Side-chain swaps in a nanobody against an acyl-CoA thioester hydrolase

The target is an acyl-CoA thioester hydrolase from Actinomycetes: MARFTTDVALRWSDMDVFGHVNNNKFMVLLEEARVAMMFDTAEAAGITGFREGVVVARHEVDFLLPVTVPAETRVEVWIERIGNSSFTFAYELFANDKLALKARSVMVPFNTETQRPRRVTAAERDFLERWTD

The starting binder is a nanobody, numbered sequentially along its chain rather than by an antibody scheme: DVQLQASGGGSVQAGGSLRLSCVASQNIEDIFMMGWYRQVPGSQRERVALIGRSLISYAGSVEGRFTISRDNAKNSIYLQMNNLKPEDSAVYYCRAYKGGQYWGQGTQVTVSS

Modelled complex:
């Protein structure tokens, strides 16, 4: 099955006073990774509905190993679950080839003009299923 | 609304180098993600490199040869292209994501054998 993989760069300034990368920096990095996945692959598939109307309903994050800089880091992103009106990203972050973080994000397609959740379309489901693992 | 101005294309022989520049009309610290794509006639645009606050990603075909970077003071991203090959010949496009998708005009890179 397909996982979207991207290298990430962490800077010395991402570390907190305790000498480890601040947990909040990982949340920004995960957002960048899922947007990179969606941006490239959704556009190539002609899927435009996620552009303006997807919100995060829940994040779950397990911090498995502290990360210090410098480190060779990469993130793997895939789709874990597709519901009727939601879908779930899964992530694994590796630092120096060791699993350092696991996460999930529950996403809800949303219409910003009506302020209501909407269903995942058939085309969106077909796209998301290509990235299940 | 983000306007992007790409430059730096040209012709070089195989093994040569070029540096592409892309200037944004807005502070790039406020732009979520930027990158470079390329297109050969008859094919879809393909990702070459992406840069966010923490994320840097390369296509496998250019990794080790190309380097993306950003200069916040100049509102610019760059693509340093080393050890160029004929298959790198394409129109290169700068892209930005900030709530929507924005593209610059292309700049032609031609690598002769």
């Amino acid at each position: 099955m397909a996982r979207f993989t991207t290298d990430v760069a962490l800077r010395w300034s991402d570390m907190d006073v305790f000498g480890h990368v601040n947990n909040n920096k990982f949340m920004v990095l995960l957002e960048e990774a899922r947007v990179a996945m969606m941006f490239d692959t959704a556009e190539a598939a002609g899927i435009t509905g996620f552009r303006e109307g997807v919100v995060v309903a829940r994040h779950e994050v397990d911090f498995l190993l502290p990360v210090t800089v410098p480190a060779e880091t990469r993130v793997e992103v895939w789709i874990e679950r597709i519901g009727n009106s939601s879908f779930t990203f899964a992530y694994e972050l590796f630092a120096n080839d060791k699993l350092a973080l696991k996460a999930r994000s529950v996403m809800v397609p949303f219409n910003t003009e009506t302020q209501r959740p909407r269903r995942v379309t058939a085309a969106e489901r077909d796209f998301l299923e290509r990235w299940t693992d | 609304d983000v306007q992007l101005q790409a430059s730096g294309g040209g012709s070089v022989q195989a093994g040569g180098s070029l540096r592409l520049s892309c200037v944004a009309s807005q502070n790039i610290e406020d732009i979520f993600m930027m990158g470079w794509y390329r297109q050969v006639p008859g094919s879809q645009r393909e990702r070459v490199a992406l840069i966010g606050r923490s994320l840097i990603s390369y296509a496998g075909s250019v990794e080790g040869r190309f380097t993306i970077s950003r200069d916040n003071a100049k509102n610019s991203i760059y693509l340093q292209m080393n050890n160029l090959k004929p298959e790198d010949s394409a129109v290169y496009y700068c892209r930005a994501y900030k709530g929507g998708q924005y593209w610059g005009q292309g700049t032609q890179v031609t690598v002769s054998s």

All structures and effects on binding described here are computed estimates, and none has been tested experimentally.

The first step introduces R53K and L55Y in CDR2 and R95G in CDR3, and predicted binding improves greatly. R53 sat near the target's K25, a like charge, whereas K53 makes no steady contact. L55 packed on the target's T6, V8, E32 and A33; Y55 still covers V8 and E32, reaches A36 and hydrogen bonds to T6. Glycine at 95 gives up salt bridges with the target's D40 and E43, but the binder's M33 and Y37 now pack on the target's F39. Removing the arginine may let them close around that ring, though no single swap can take the credit. All three are carried forward.

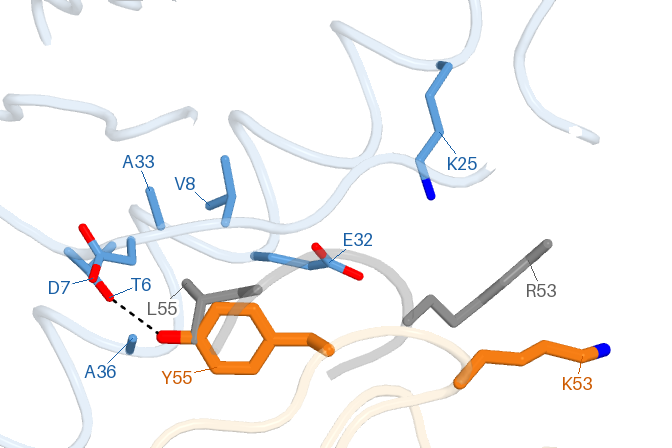
L55Y and R53K near target residues T6, V8, K25, E32 and A36, with old side chains in gray, new ones in orange and the target's residues in blue. Each close-up shows one of several predicted models, with close polar atoms joined by dashes; only those that persist from model to model count as bonds in the text.

With K53I installed in CDR2, the design is predicted to be an inferior binder. Unlike the lysine, isoleucine packs on the target's V28 and makes a backbone hydrogen bond to its E32. These look like gains, so the contacts do not explain the result. K53 stays.

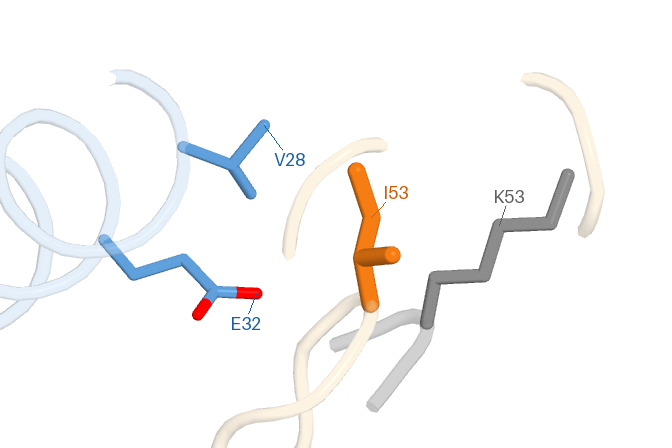
K53I beside target residues V28 and E32.

The predicted effect of M33R in CDR1 with S57T in CDR2 is strongly negative, and the model cannot place this variant reliably. S57 had no steady contact, but M33 lay against the target's E32, V35 and F39. A charged arginine may suit that largely nonpolar patch poorly, though the threonine cannot be cleared. Neither is kept.

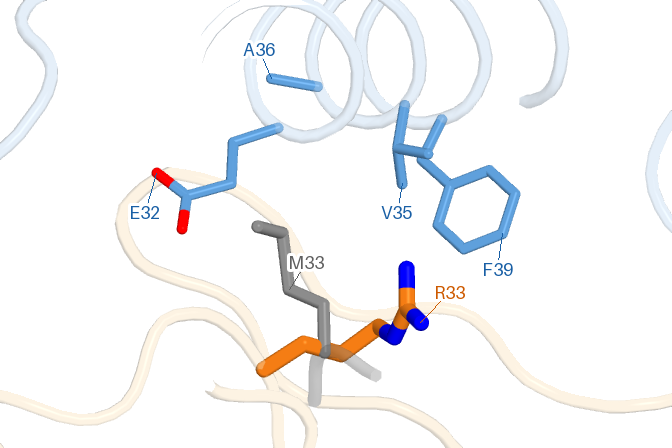
M33R with target residues E32, V35, A36 and F39.

Modeled binding after G99Y in CDR3 is far worse than that of the best design so far. The glycine only grazed the target's F50, R51, G53 and V54, and with tyrosine no dependable binding position emerges. There may be no room for a ring, or the loop may need glycine's flexibility. G99 stays.

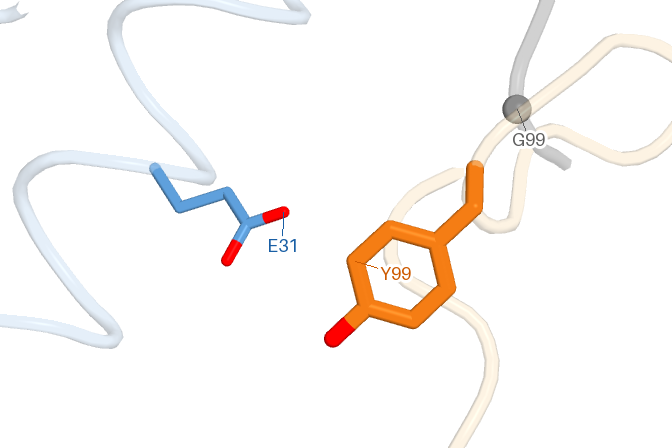
G99Y shown with target residue E31.

When Y55L in CDR2 is introduced with G95I and G100L in CDR3, predicted binding weakens. L55 still touches the target's T6 and E32 but loses the hydrogen bond to T6 and the packing on V8 and A36. Where the glycines made little contact, I95 packs on the target's F39 and L100 on its E52. However, the binder's M33 and L50 come off F39, so the isoleucine may be displacing its own neighbors. The swaps are dropped.

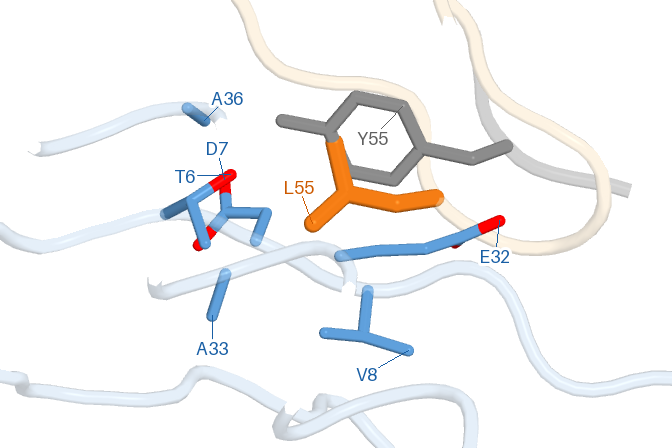
Y55L among target residues T6, V8, E32 and A36.

With S54G in CDR2 and Y97F and G99Q in CDR3, the design is expected to be a far poorer binder, and its placement is uncertain. S54 had hydrogen bonded to the target's K25, which requires the side chain that glycine lacks, and Y97 had packed on the target's V35 and F39. The blame cannot be divided, but another loss on replacing G99 fits a need for glycine there. None is kept.

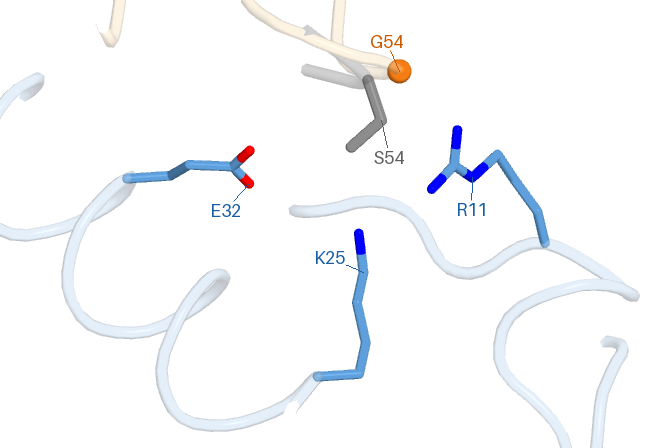
S54G, with the variant laid onto the earlier design's pose, near target residues R11, K25 and E32.

The computed effect of Q101F in CDR3 is strongly positive. Glutamine packed on the target's F39 and made a backbone hydrogen bond to its R51. Phenylalanine gives up that bond but spreads across V35, M38, F39 and E43 on the target's helical face. Covering this mostly hydrophobic surface with a nonpolar ring is the likely benefit, and because the swap is made alone, the gain belongs to it. F101 joins the best design so far.

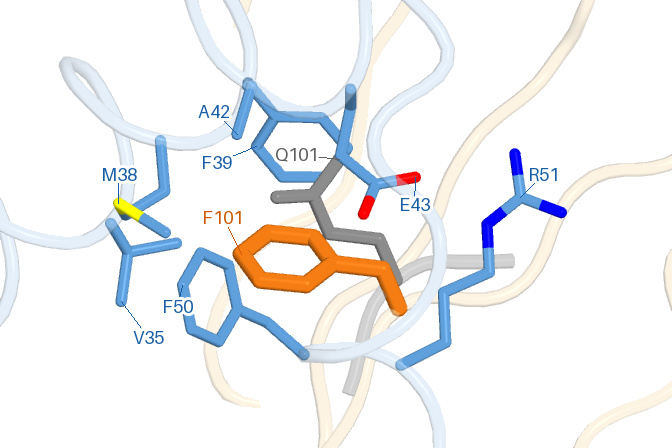
Q101F against target residues V35, M38, F39 and E43.

Predicted binding after Y55L in CDR2 and G100L in CDR3 is on par with that of the best design so far. L55 again loses the hydrogen bond to the target's T6 and the packing on V8 and A36, while L100 reaches the target's E52. A loss and a gain may cancel, or both may be small. The pair is not adopted.

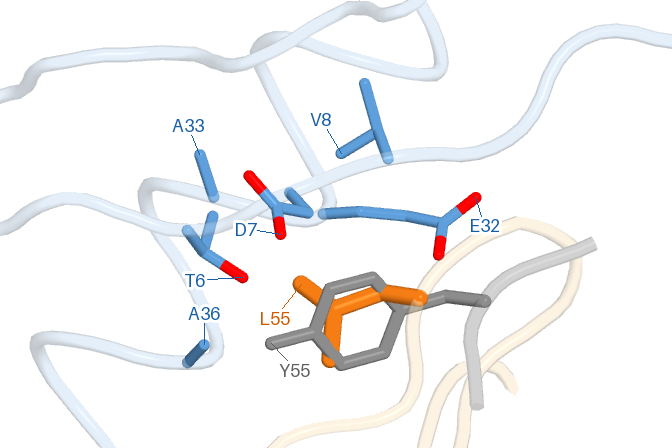
Y55L beside target residues T6, V8, E32 and A36.

When L50F is introduced in CDR2, modeled binding weakens sharply. Leucine and phenylalanine both pack on the target's A36 and F39, but the binder's framework residue Y37 loses its hydrogen bond to the target's D40 and bonds to the backbone of F39 instead. The larger ring probably crowds a site that leucine already fills, disturbing its neighbors. L50 stays.

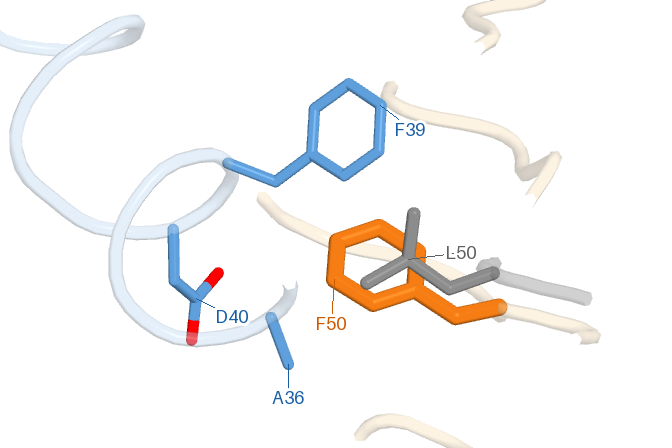
L50F next to target residues A36, F39 and D40.

With G52V and Y55F in CDR2 and Y97V in CDR3, the design is predicted to be a much inferior binder, and the model settles on no trustworthy complex. Valine adds bulk where G52 just brushed the target's E32. F55 lacks a hydroxyl for the target's T6, and V97 is much shorter than the tyrosine that lay on the target's V35 and F39. Any of these could be responsible, and all are discarded.

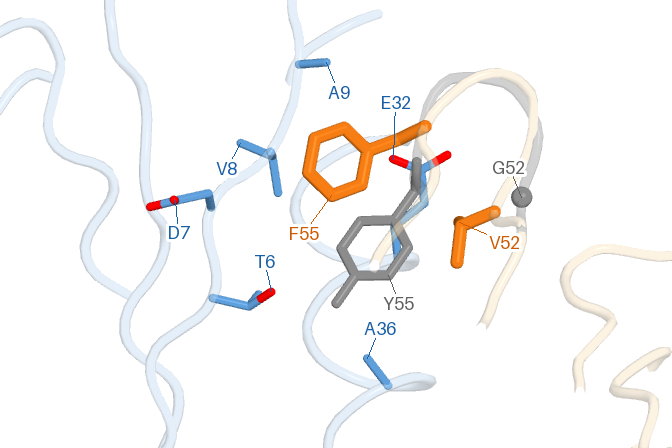
Y55F and G52V, with the variant laid onto the earlier design's pose, near target residues T6, V8, E32 and A36.

The predicted effect of F32I in CDR1 with A96L and G100R in CDR3 is negative. F32 spanned the target's V28, E31, E32 and V35, whereas the smaller I32 holds only E31 and E32. L96 finds no steady partner, and R100 packs on the target's E52 without forming a salt bridge. The binder also shifts, and its M33 and Y37 leave the target's F39. Lost hydrophobic packing is a plausible cause, and the swaps are set aside.

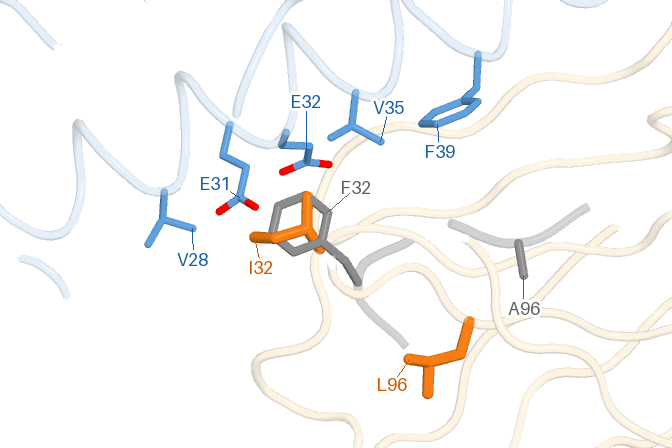
F32I and A96L with target residues V28, E31, E32, V35 and F39.

Computed binding after G95I and G100L in CDR3 is far worse than that of the best design so far. L100 reaches the target's E52 as before, but I95 makes no lasting contact. The binder moves, pulling its F32 off the target's E32 and V35 and its M33 off E32. Since G100L was tolerated alongside Y55L, suspicion falls on the branched side chain at 95. Neither swap is kept.

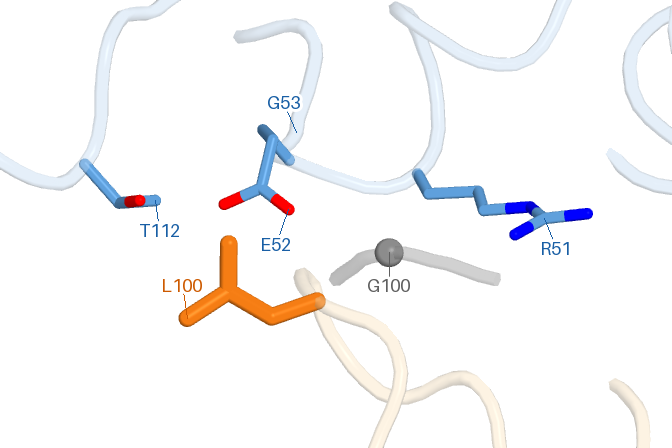
G100L near target residues R51, E52, G53 and T112.

When K53S and Y55L in CDR2 are introduced with G95R in CDR3, predicted binding is greatly weakened. S53 adds a hydrogen bond to the target's E32, while L55 loses the one to T6. R95 restores the salt bridges with the target's D40 and E43 but lies near its positively charged R51. Meanwhile the binder's F101 leaves the target's V35 and M38, and Y37 leaves F39. The salt bridges apparently cannot make up for these losses, and the swaps are dropped.

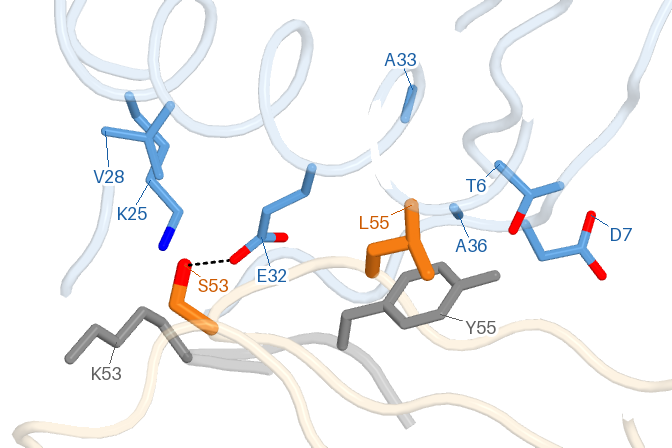
Y55L and K53S among target residues T6, K25, V28, E32 and A36.

With K53I in CDR2 and G100L in CDR3 installed, the design is predicted to be a superior binder. I53 keeps the backbone hydrogen bond that K53 makes to the target's E32 in this design, adds one to R11 and packs on V28. L100 packs on the target's E52 and G53, where glycine only brushed R51. The binder's S54 and Y55 also gain hydrogen bonds to E32. K53I alone lowered predicted binding before F101 was present, so its value may depend on context, or the leucine may supply the gain. Both are carried forward.

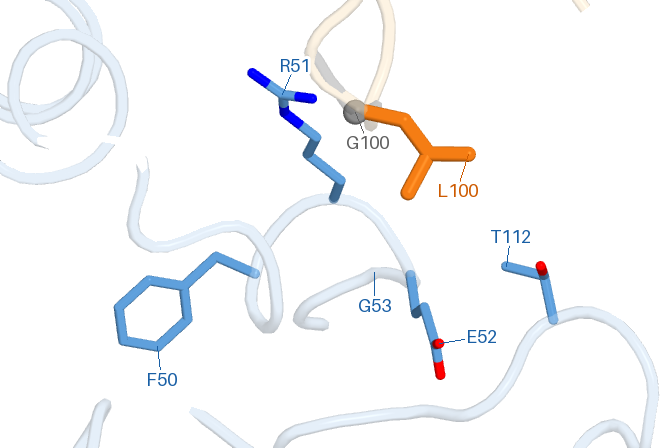
G100L beside target residues F50, R51, E52, G53 and T112.

The modeled effect of F32L in CDR1, Y55F in CDR2 and G95R in CDR3 is strongly negative. L32 keeps the same partners as F32, but F55 loses the target's T6 and V8. R95 packs on the target's F39 and pairs with E43, yet again sits near R51, and the binder's framework residues Q44 and R45 let go of the target's A45 and A44. The missing hydroxyl and the added bulk at 95 are both plausible causes. None is kept.

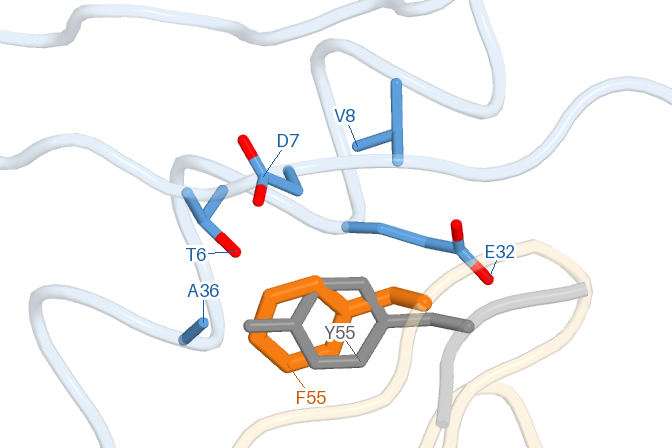
Y55F near target residues T6, V8, E32 and A36.

The best design overall carries R53I, L55Y, R95G, G100L and Q101F. It is predicted to bind far better than the start, with a confidently modeled interface: DVQLQASGGGSVQAGGSLRLSCVASQNIEDIFMMGWYRQVPGSQRERVALIGISYISYAGSVEGRFTISRDNAKNSIYLQMNNLKPEDSAVYYCGAYKGLFYWGQGTQVTVSS

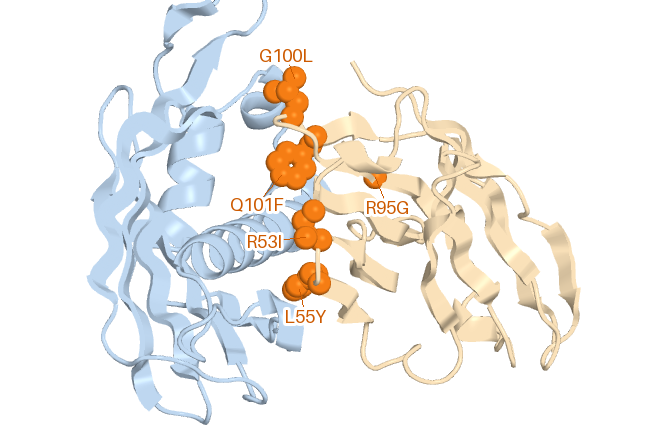
The whole final complex, with the target in pale blue, the binder in pale orange and the side chains that differ from the start as orange spheres.

The predictions favor a binder that covers the target's helical face around V35, A36, M38 and F39 with hydrophobic and aromatic side chains. The binder's F32, M33, L50, Y97 and F101 do this, with the clearest evidence for phenylalanine at 101 and for leucine over phenylalanine at 50. Around that patch, the binder's Y37 and R47 supply a hydrogen bond and a salt bridge to the target's D40, and S54 bonds to its K25 and E32. Tyrosine at 55 offers both packing and a hydroxyl for the target's T6, although leucine was tolerated alongside L100. Isoleucine at 53 and leucine at 100 are favored as a pair at the edges.

The predictions argue against replacing glycine at 99 with a large residue and, less directly, against bulk at 95, even an arginine that forms salt bridges. Charge at 33 and smaller side chains at 32 or 97 also look risky, though they were tried only alongside other swaps. Overall, the models favor keeping the packing around the target's V35 and F39 intact over adding contacts that disturb it.